The target is a protein tyrosine phosphatase from Chloroflexota.

Target sequence: MKRTVLFVCTGNYYRSRYAELLFNAMQVKGWQATSRGLALSSRNRGSIWPPVLERLQQCGFTTPDELPLPRTLCEADLAQATLVIALNEPEHRPLMQQRFPAWADRIAYWQVPDTDVLEPEPAFQRIEAGIAALQKELSGS

Starting minibinder: SLYEELLKMNAEEVLKFVAEEAEKYKKKARKVKTKKEKDELNDEVYAYTSVMMKFLNDQISNSPGPLSKKYTAILEFHLSQVEEIFDIIDAQ

Computed backbone of the complex, before any changes:
């Protein structure tokens, strides 16, 4: 029924989780977001990195009572999504090419590095800007 | 090493191994009483999970669609079992 935006990052614990939750909080009519990870980390405990929830609250949105654990990306997720966005092109394009070569050049890429390259505050700001632009684009459809 | 042992298994054998290890950890979880025991078991499960996650991610990356789906299901099962183990520990 609703069209899906699929956000993808590496661990499905931080960047793609924030993008998903923020997009859904915008309640864009006819759309929903989901997220997946290309390479999950066994070191991540729980559903989400706690600063992501703190940031969502700072933006004025309620946090979900419970979130699922990180989920790996599969072919069906890609086939079913209307729009697929991987959060960091240098990081995620190679992973997409390796695992889903038919898809790697067909999805959108943002430039939101993980904490090893970019501090969380500027990373959150890049995701927020991307979601706002996406909301404007999809709301006008 | 555990990783090397897992490489000798097919997907059905990996699933069986994950299920058996989960039951072993659940039994251990029912026996822990002190904070030290709980912390030590958490660390043990963490170490085990690190190996399983690496193995499963490698298999998912190298498997065709149906087999990749099978390993994805095993990963999800594994994660659900880990949650159950921690729930048992917390309940002690």
């Amino acid at each position: 029924m609703k069209r899906t935006v699929l956000f993808v990052c590496t661990g499905n614990y931080y960047r793609s989780r924030y993008a998903e939750l923020l997009f859904n909080a915008m309640q864009v009519k006819g759309w929903q977001a989901t997220s997946r990870g290309l390479a999950l980390s066994s070191r991540n405990r729980g559903s989400i990195w706690p600063p992501v929830l703190e940031r969502l609250q700072q933006c004025g949105f309620t946090t979900p009572d419970e979130l699922p654990l990180p989920r790996t990306l599969c072919e069906a997720d890609l086939a079913q999504a209307t729009l697929v966005i991987a959060l960091n092109e240098p990081e995620h394009r190679p992973l997409m090419q390796q695992r889903f070569p038919a898809w790697a050049d067909r999805i959108a890429y943002w430039q939101v590095p993980d904490t090893d390259v970019l501090e969380p505050e500027p990373a959150f700001q890049r995701i927020e800007a991307g979601i706002a632009a996406l909301q404007k684009e999809l709301s006008g459809s | 090493s555990l990783y090397e042992e897992l490489l000798k298994m097919n997907a059905e054998e990996v699933l069986k191994f994950v299920a058996e290890e989960a039951e072993k950890y659940k039994k251990k979880a029912r026996k822990v009483k002190t904070k030290k025991e709980k912390d030590e078991l958490n660390d043990e499960v963490y170490a085990y999970t690190s190996v399983m996650m690496k193995f499963l991610n490698d298999q998912i990356s190298n498997s065709p669609g149906p087999l990749s789906k099978k390993y994805t299901a095993i990963l999800e099962f594994h994660l659900s079992q880990v949650e159950e183990i921690f729930d048992i520990i917390d309940a002690q």

All structures and outcomes here come from computer prediction rather than measurement, and real binding may differ.

The first design combines Y46F, S61Q and E76D, and it is predicted to bind the target more loosely than the starting binder, our initial reference. In the binder's third helix, position 46 loses a hydroxyl and position 61 trades a small hydroxyl side chain for a longer amide. In the fourth helix, the acid at 76 is shortened. Neither binder can be placed on the target with confidence, so there are no contacts to explain the drop.

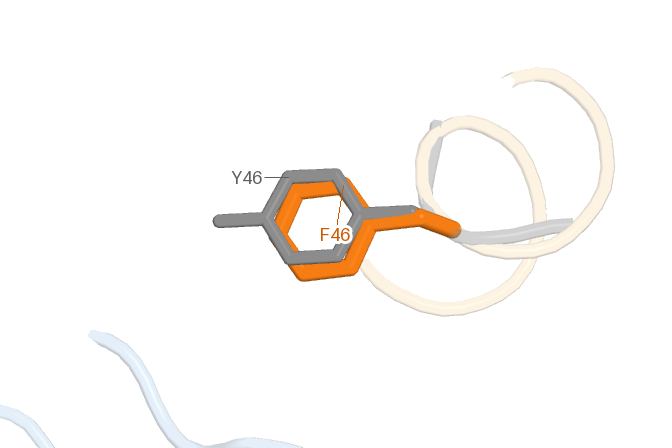
Y46F, with the old side chain in gray and the new in orange; target residues, blue in these close-ups, are too distant to appear. Each close-up shows one of several predicted models, with close polar atoms joined by dashes; the description keeps to bonds found in a majority of the models.

The E83N variant is built from the same reference, and it is expected to be neither a stronger nor a weaker binder. The edit replaces a negative charge in the fourth helix with a shorter, neutral amide. The binder's position on the target remains uncertain, and the starting sequence stays as the reference.

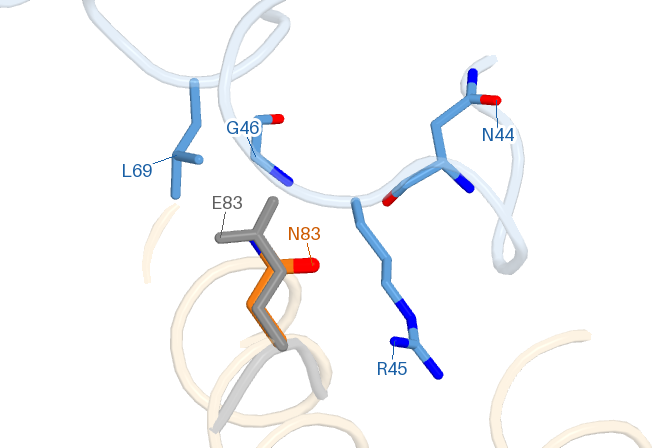
E83N, with target residues N44, R45, G46 and L69.

Here is what Y46S, N57W and L79V do together: they lower predicted affinity. An aromatic ring leaves position 46, a larger one arrives at 57, and the hydrophobic side chain at 79 shrinks. With no dependable picture of the complex before or after, we cannot say which change is costly. All three are dropped.

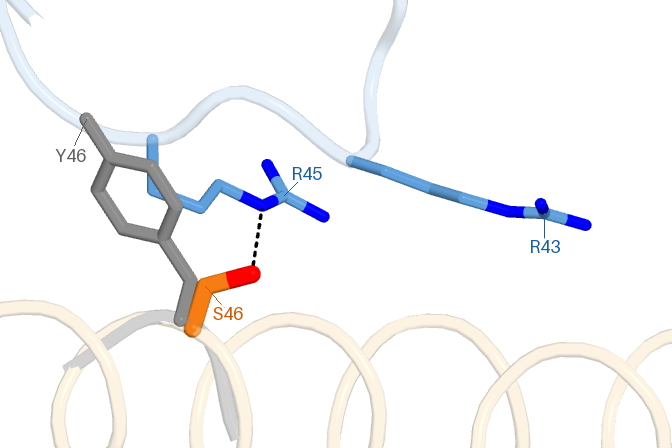
Y46S, with target residues R43 and R45.

The outcome of L79H is no real change in predicted binding. A polar ring replaces a hydrocarbon side chain in the fourth helix, and the binder still has no well-defined site. Note that a neutral result on such a background says little about what a position needs. The reference is unchanged.

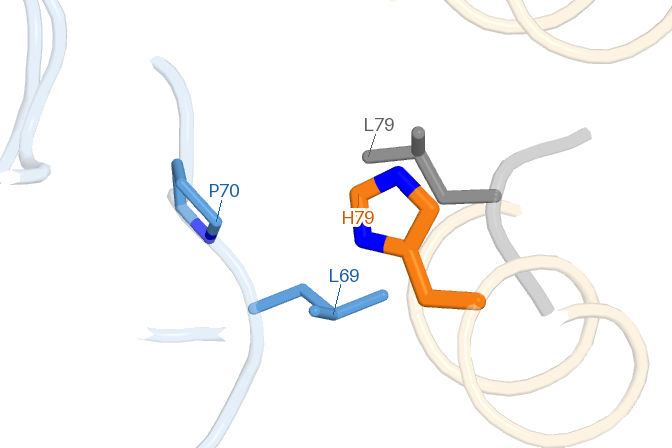
L79H, with target residues L69 and P70.

Now T49G, S80A and E83N are evaluated together, and the resulting binder is predicted to be tighter than the reference. A defined interface appears, with the binder's third and fourth helices lying against target loops. The backbone of binder G49 forms a hydrogen bond with target S42, binder N83 forms one with the backbone of target G46, and binder A80 just grazes target L69.

E83N did nothing by itself, so the gain needs at least one of the other edits, though we cannot tell which. Trimming the side chains at 49 and 80 may let the helices approach the loops more closely. This design becomes the reference, and all three edits are carried forward.

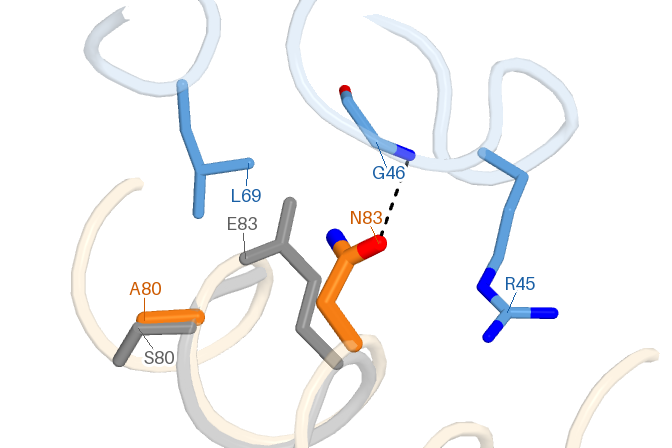
E83N and S80A, with target residues R45, G46 and L69.

The L79F variant, built from this new reference, is a much weaker binder in the prediction. Binder L79 rests against target S42 and P70, and with phenylalanine there the complex is no longer well defined. Both side chains are hydrophobic, so the likely problem is shape: a broad, rigid ring may not fit where the branched leucine does. L79 stays.

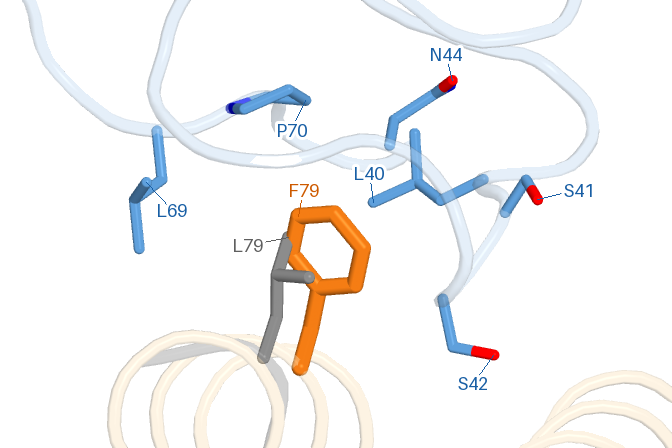
L79F, with target residues L40, S41, S42, N44, L69 and P70.

Consider what N83L does to the binder: it sharply lowers predicted affinity. The amide of binder N83 is hydrogen bonded to the backbone of target G46. Leucine is about the same size but has no polar atoms in its side chain, and the variant loses its settled position on the target. We can infer that this exposed stretch of backbone favors a polar partner. N83 stays.

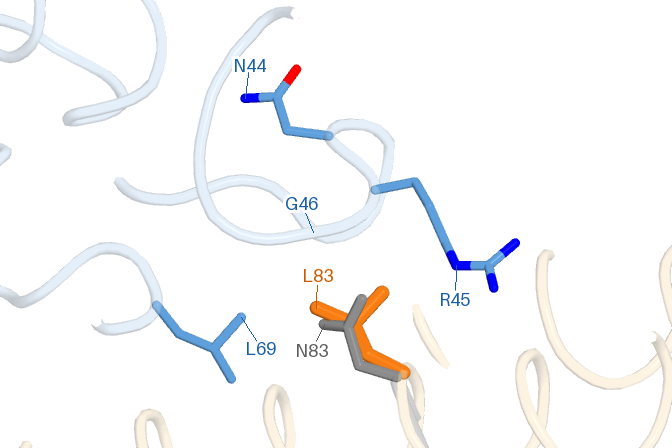
N83L, with target residues N44, R45, G46 and L69.

The outcome of S61Q, L75Y and N83D is a large loss of predicted binding. In the reference, binder S61 lies against target R99, L75 against target L40, and N83 bonds to the backbone of target G46. The variant has no reliable placement. Two of these side chains grow, which could crowd the interface, while aspartate keeps the shape of asparagine but adds a charge and cannot donate a hydrogen bond. Any of these could be responsible, and none is kept.

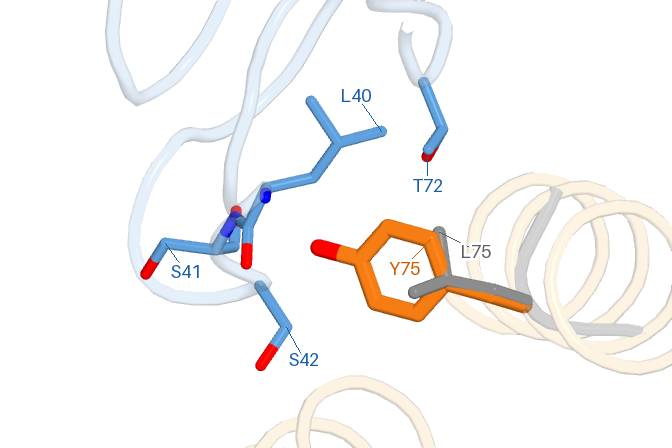
L75Y, with target residues L40, S41, S42 and T72.

Next under evaluation are L75F, L79Q and D87E, and the resulting binder is computed to be far looser than the reference. All three sit in the fourth helix, where L75 meets target L40, L79 meets target S42 and P70, and D87 forms a salt bridge with target R45. After the edits, the binding arrangement is uncertain. Glutamate preserves the charge at 87, so one might suspect the loss of the leucines, but this design does not separate the effects. The reference stands.

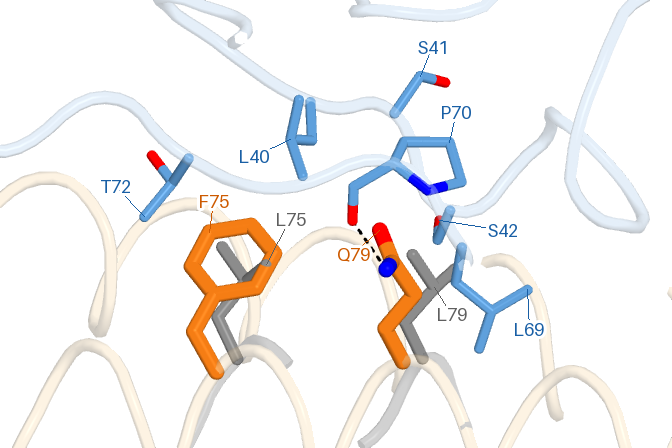
L79Q and L75F, with target residues L40, S41, S42, L69, P70 and T72.

A variant with G49T, N83Q and D87Q is built from the reference, and toward the target it is predicted to be the weaker binder. This time the complex stays defined. Binder T49 touches target S42 and hydrogen bonds to it, where glycine had bonded through its backbone. The longer Q83 bonds to the backbone of both N44 and G46 on the target and lies against its R45 and L69. Binder S61 also gains a hydrogen bond to target R99.

On the other side of the ledger, neutral Q87 gives up the salt bridge to target R45 and finds no lasting partner. Binder N57 loses its packing against target A39, and L79 its packing against target P70. These losses plausibly outweigh the gains, a reminder that new hydrogen bonds need not make a better design. The edits are discarded.

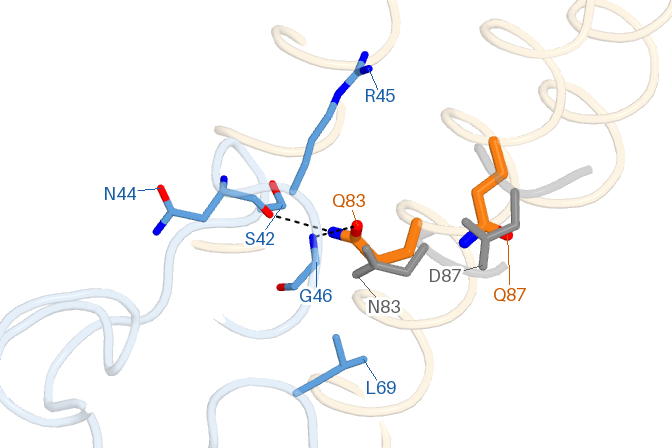
N83Q and D87Q, with target residues S42, N44, R45, G46 and L69.

Here is the effect of S61L, T72E and E76T: they reduce predicted affinity. In the reference, binder S61 touches target R99, and binder T72 touches the target's own T72. Binder E76 lies along target R71 and bonds to the backbone of target T72. The variant cannot be positioned with confidence. Threonine at 76 may be too short to reach that backbone, although the extra bulk at 61 or the new charge at 72 could also matter. We keep the reference.

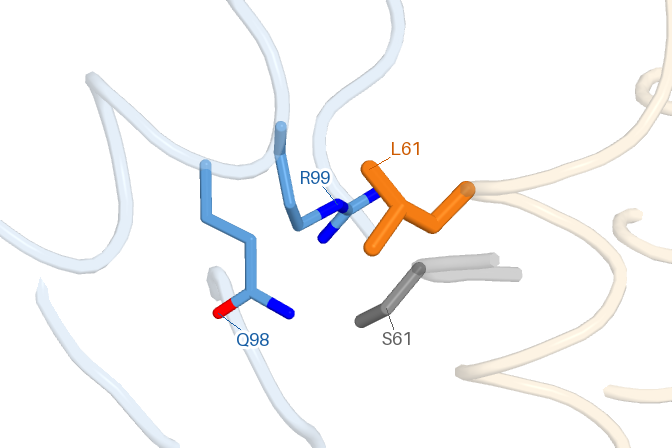
S61L, with target residues Q98 and R99.

N83S results in a large loss of predicted binding. The bond from binder N83 to the backbone of target G46 gives way to an undefined complex. Serine can form hydrogen bonds, so polarity alone is not enough. Since both asparagine and glutamine reach this backbone, the position probably needs a neutral donor longer than serine. N83 is again retained.

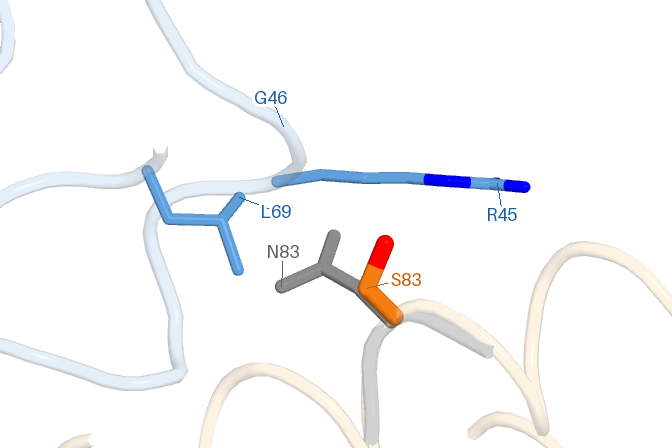
N83S, with target residues R45, G46 and L69.

We next evaluate L79D, D87G and D90N, and the resulting binder is expected to be much looser than the reference. Binder D87 and D90 each form a salt bridge with target R45, and the edits remove both charges. They also put a carboxylate where L79 nestles against target S42 and P70, and a glycine in a helix, which tends to destabilize it. No dependable interface remains. With so many plausible causes, no single edit can be blamed, and all are dropped.

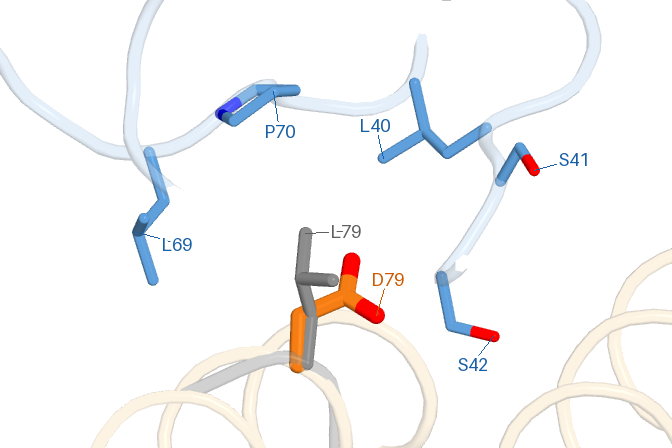
L79D, with target residues L40, S41, S42, L69 and P70.

The S61V variant is built from the reference, and it is the stronger binder in the prediction. Binder S61 touches target R99, whereas valine lies against both Q98 and R99, in a target helix. Further along the binder's third helix, S50 gains a hydrogen bond to target R43.

Glutamine and arginine have polar tips but hydrocarbon stems, and a compact nonpolar side chain probably sits well against those stems. Glutamine and leucine at 61 appeared only alongside other edits, so we do not know whether a larger residue could serve. S61V is carried into the new reference.

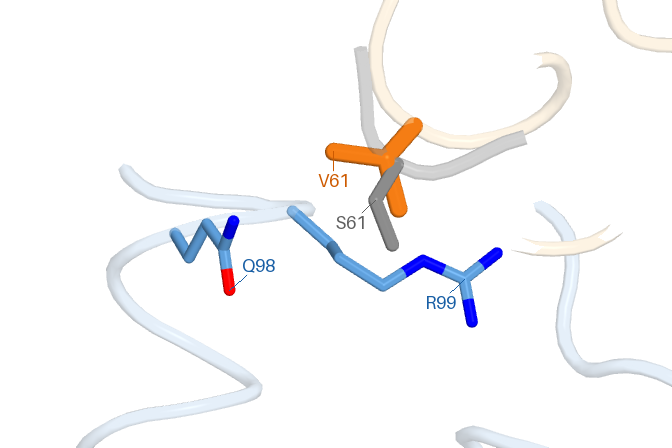
S61V, with target residues Q98 and R99.

Here is what M53D does to this binder: it greatly raises predicted affinity. Binder M53, in the third helix, lies across target L40, S41 and S42. Aspartate gives up the contact with L40 but stays against both serines and hydrogen bonds to them, including the backbone of S42. Nearby, binder H78 now packs against target S42, while binder L79 leaves target P70 and picks up L40 and S41.

The likely reason is that a loop rich in hydroxyls and backbone NH groups suits a short carboxylate, which accepts hydrogen bonds well. Methionine could do little more than cover those groups. M53D joins the reference.

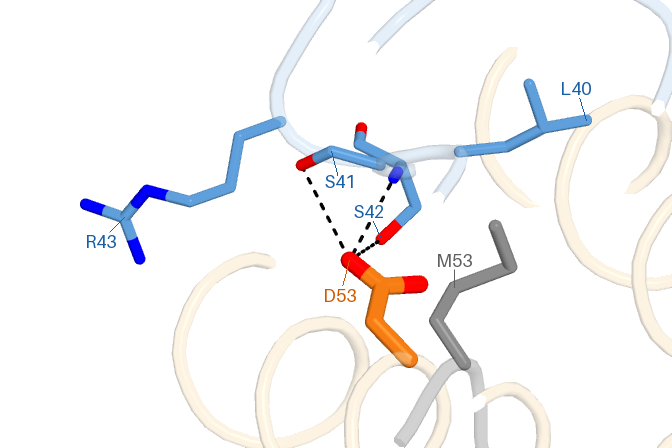
M53D, with target residues L40, S41, S42 and R43.

The outcome of T72Q, V82S and F86Y is a loss of predicted binding. Binder Q72 still touches target T72, and Y86 lies against target R45 as phenylalanine did. Binder S82, however, only brushes target S42, where valine made fuller contact, and the backbone bond from binder G49 to that serine disappears. A looser fit around target S42 is a reasonable explanation, though V82S is not tested alone. The reference is kept.

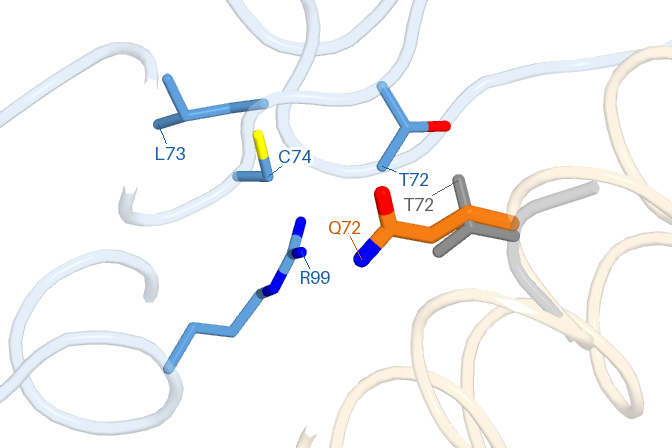
T72Q, with target residues T72, L73, C74 and R99.

With N57T, E76V and N83S under evaluation, the resulting binder is predicted to be far looser than the reference. Binder N57 lies against target A39 and bonds to the backbone of target L40, whereas T57 only skims target L38. V76 cannot make the bond from E76 to the backbone of target T72 and has no stable contact. S83 scarcely reaches target G46, in line with the earlier result for that edit. Binder D53 also loses its hydrogen bond to target S41, and L79 its packing there. Each edit removes a link to target backbone, which probably accounts for the size of the loss, and none is kept.

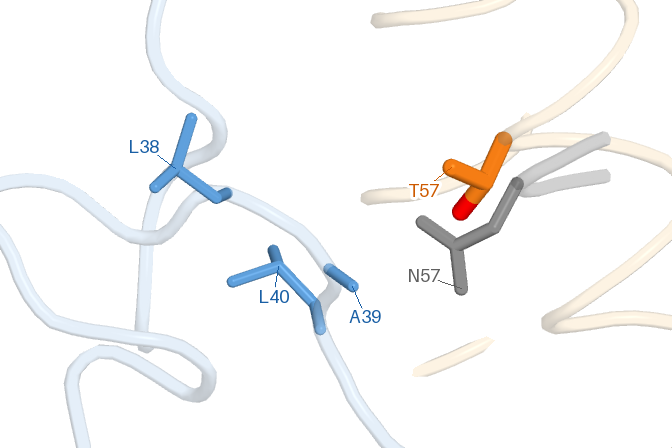
N57T, with target residues L38, A39 and L40.

The best design overall is therefore the reference carrying T49G, M53D, S61V, S80A and E83N. It has a confidently modelled interface and is predicted to bind far better than the starting binder.

Final sequence: SLYEELLKMNAEEVLKFVAEEAEKYKKKARKVKTKKEKDELNDEVYAYGSVMDKFLNDQIVNSPGPLSKKYTAILEFHLAQVNEIFDIIDAQ

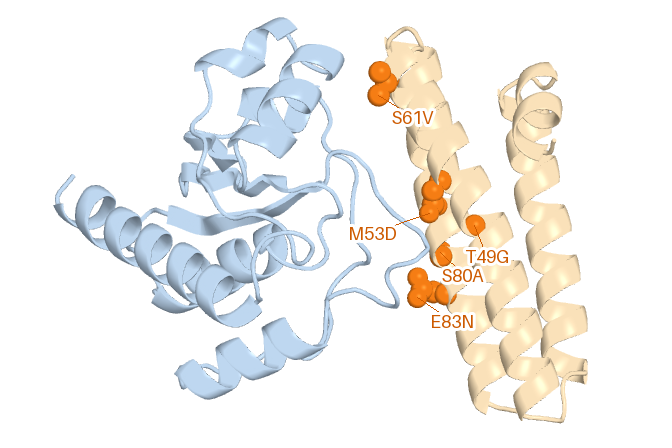
The final complex, with the target in pale blue, the binder in pale orange and the side chains that differ from the start as orange spheres.

What the predictions favor for this target is a pair of helices that meets its loops, chiefly the stretch from A39 to G46, with polar side chains of the right reach. The clearest cases are binder D53, bonding to target S41 and S42, and binder N83, bonding to the backbone of target G46. Binder N57 and E76 add links to the backbone of target L40 and T72, while G49 and H78 bond to target S42. The target's arginines are met by binder Y46 and S50 at R43, and by F86 and the acidic D87 and D90 at R45.

Around these, the predictions favor modest aliphatic side chains: binder L75 against target L40, L79 against L40 to S42, V82 against S42, and V61 against Q98 and R99. On the evidence of single edits, avoid phenylalanine at binder position 79, leucine or serine at 83, and a return to methionine at 53 or serine at 61. Combined edits suggest, less firmly, avoiding aromatic rings at 75, shorter side chains at 57, 76 and 82, and removal of the negative charges that face target R45.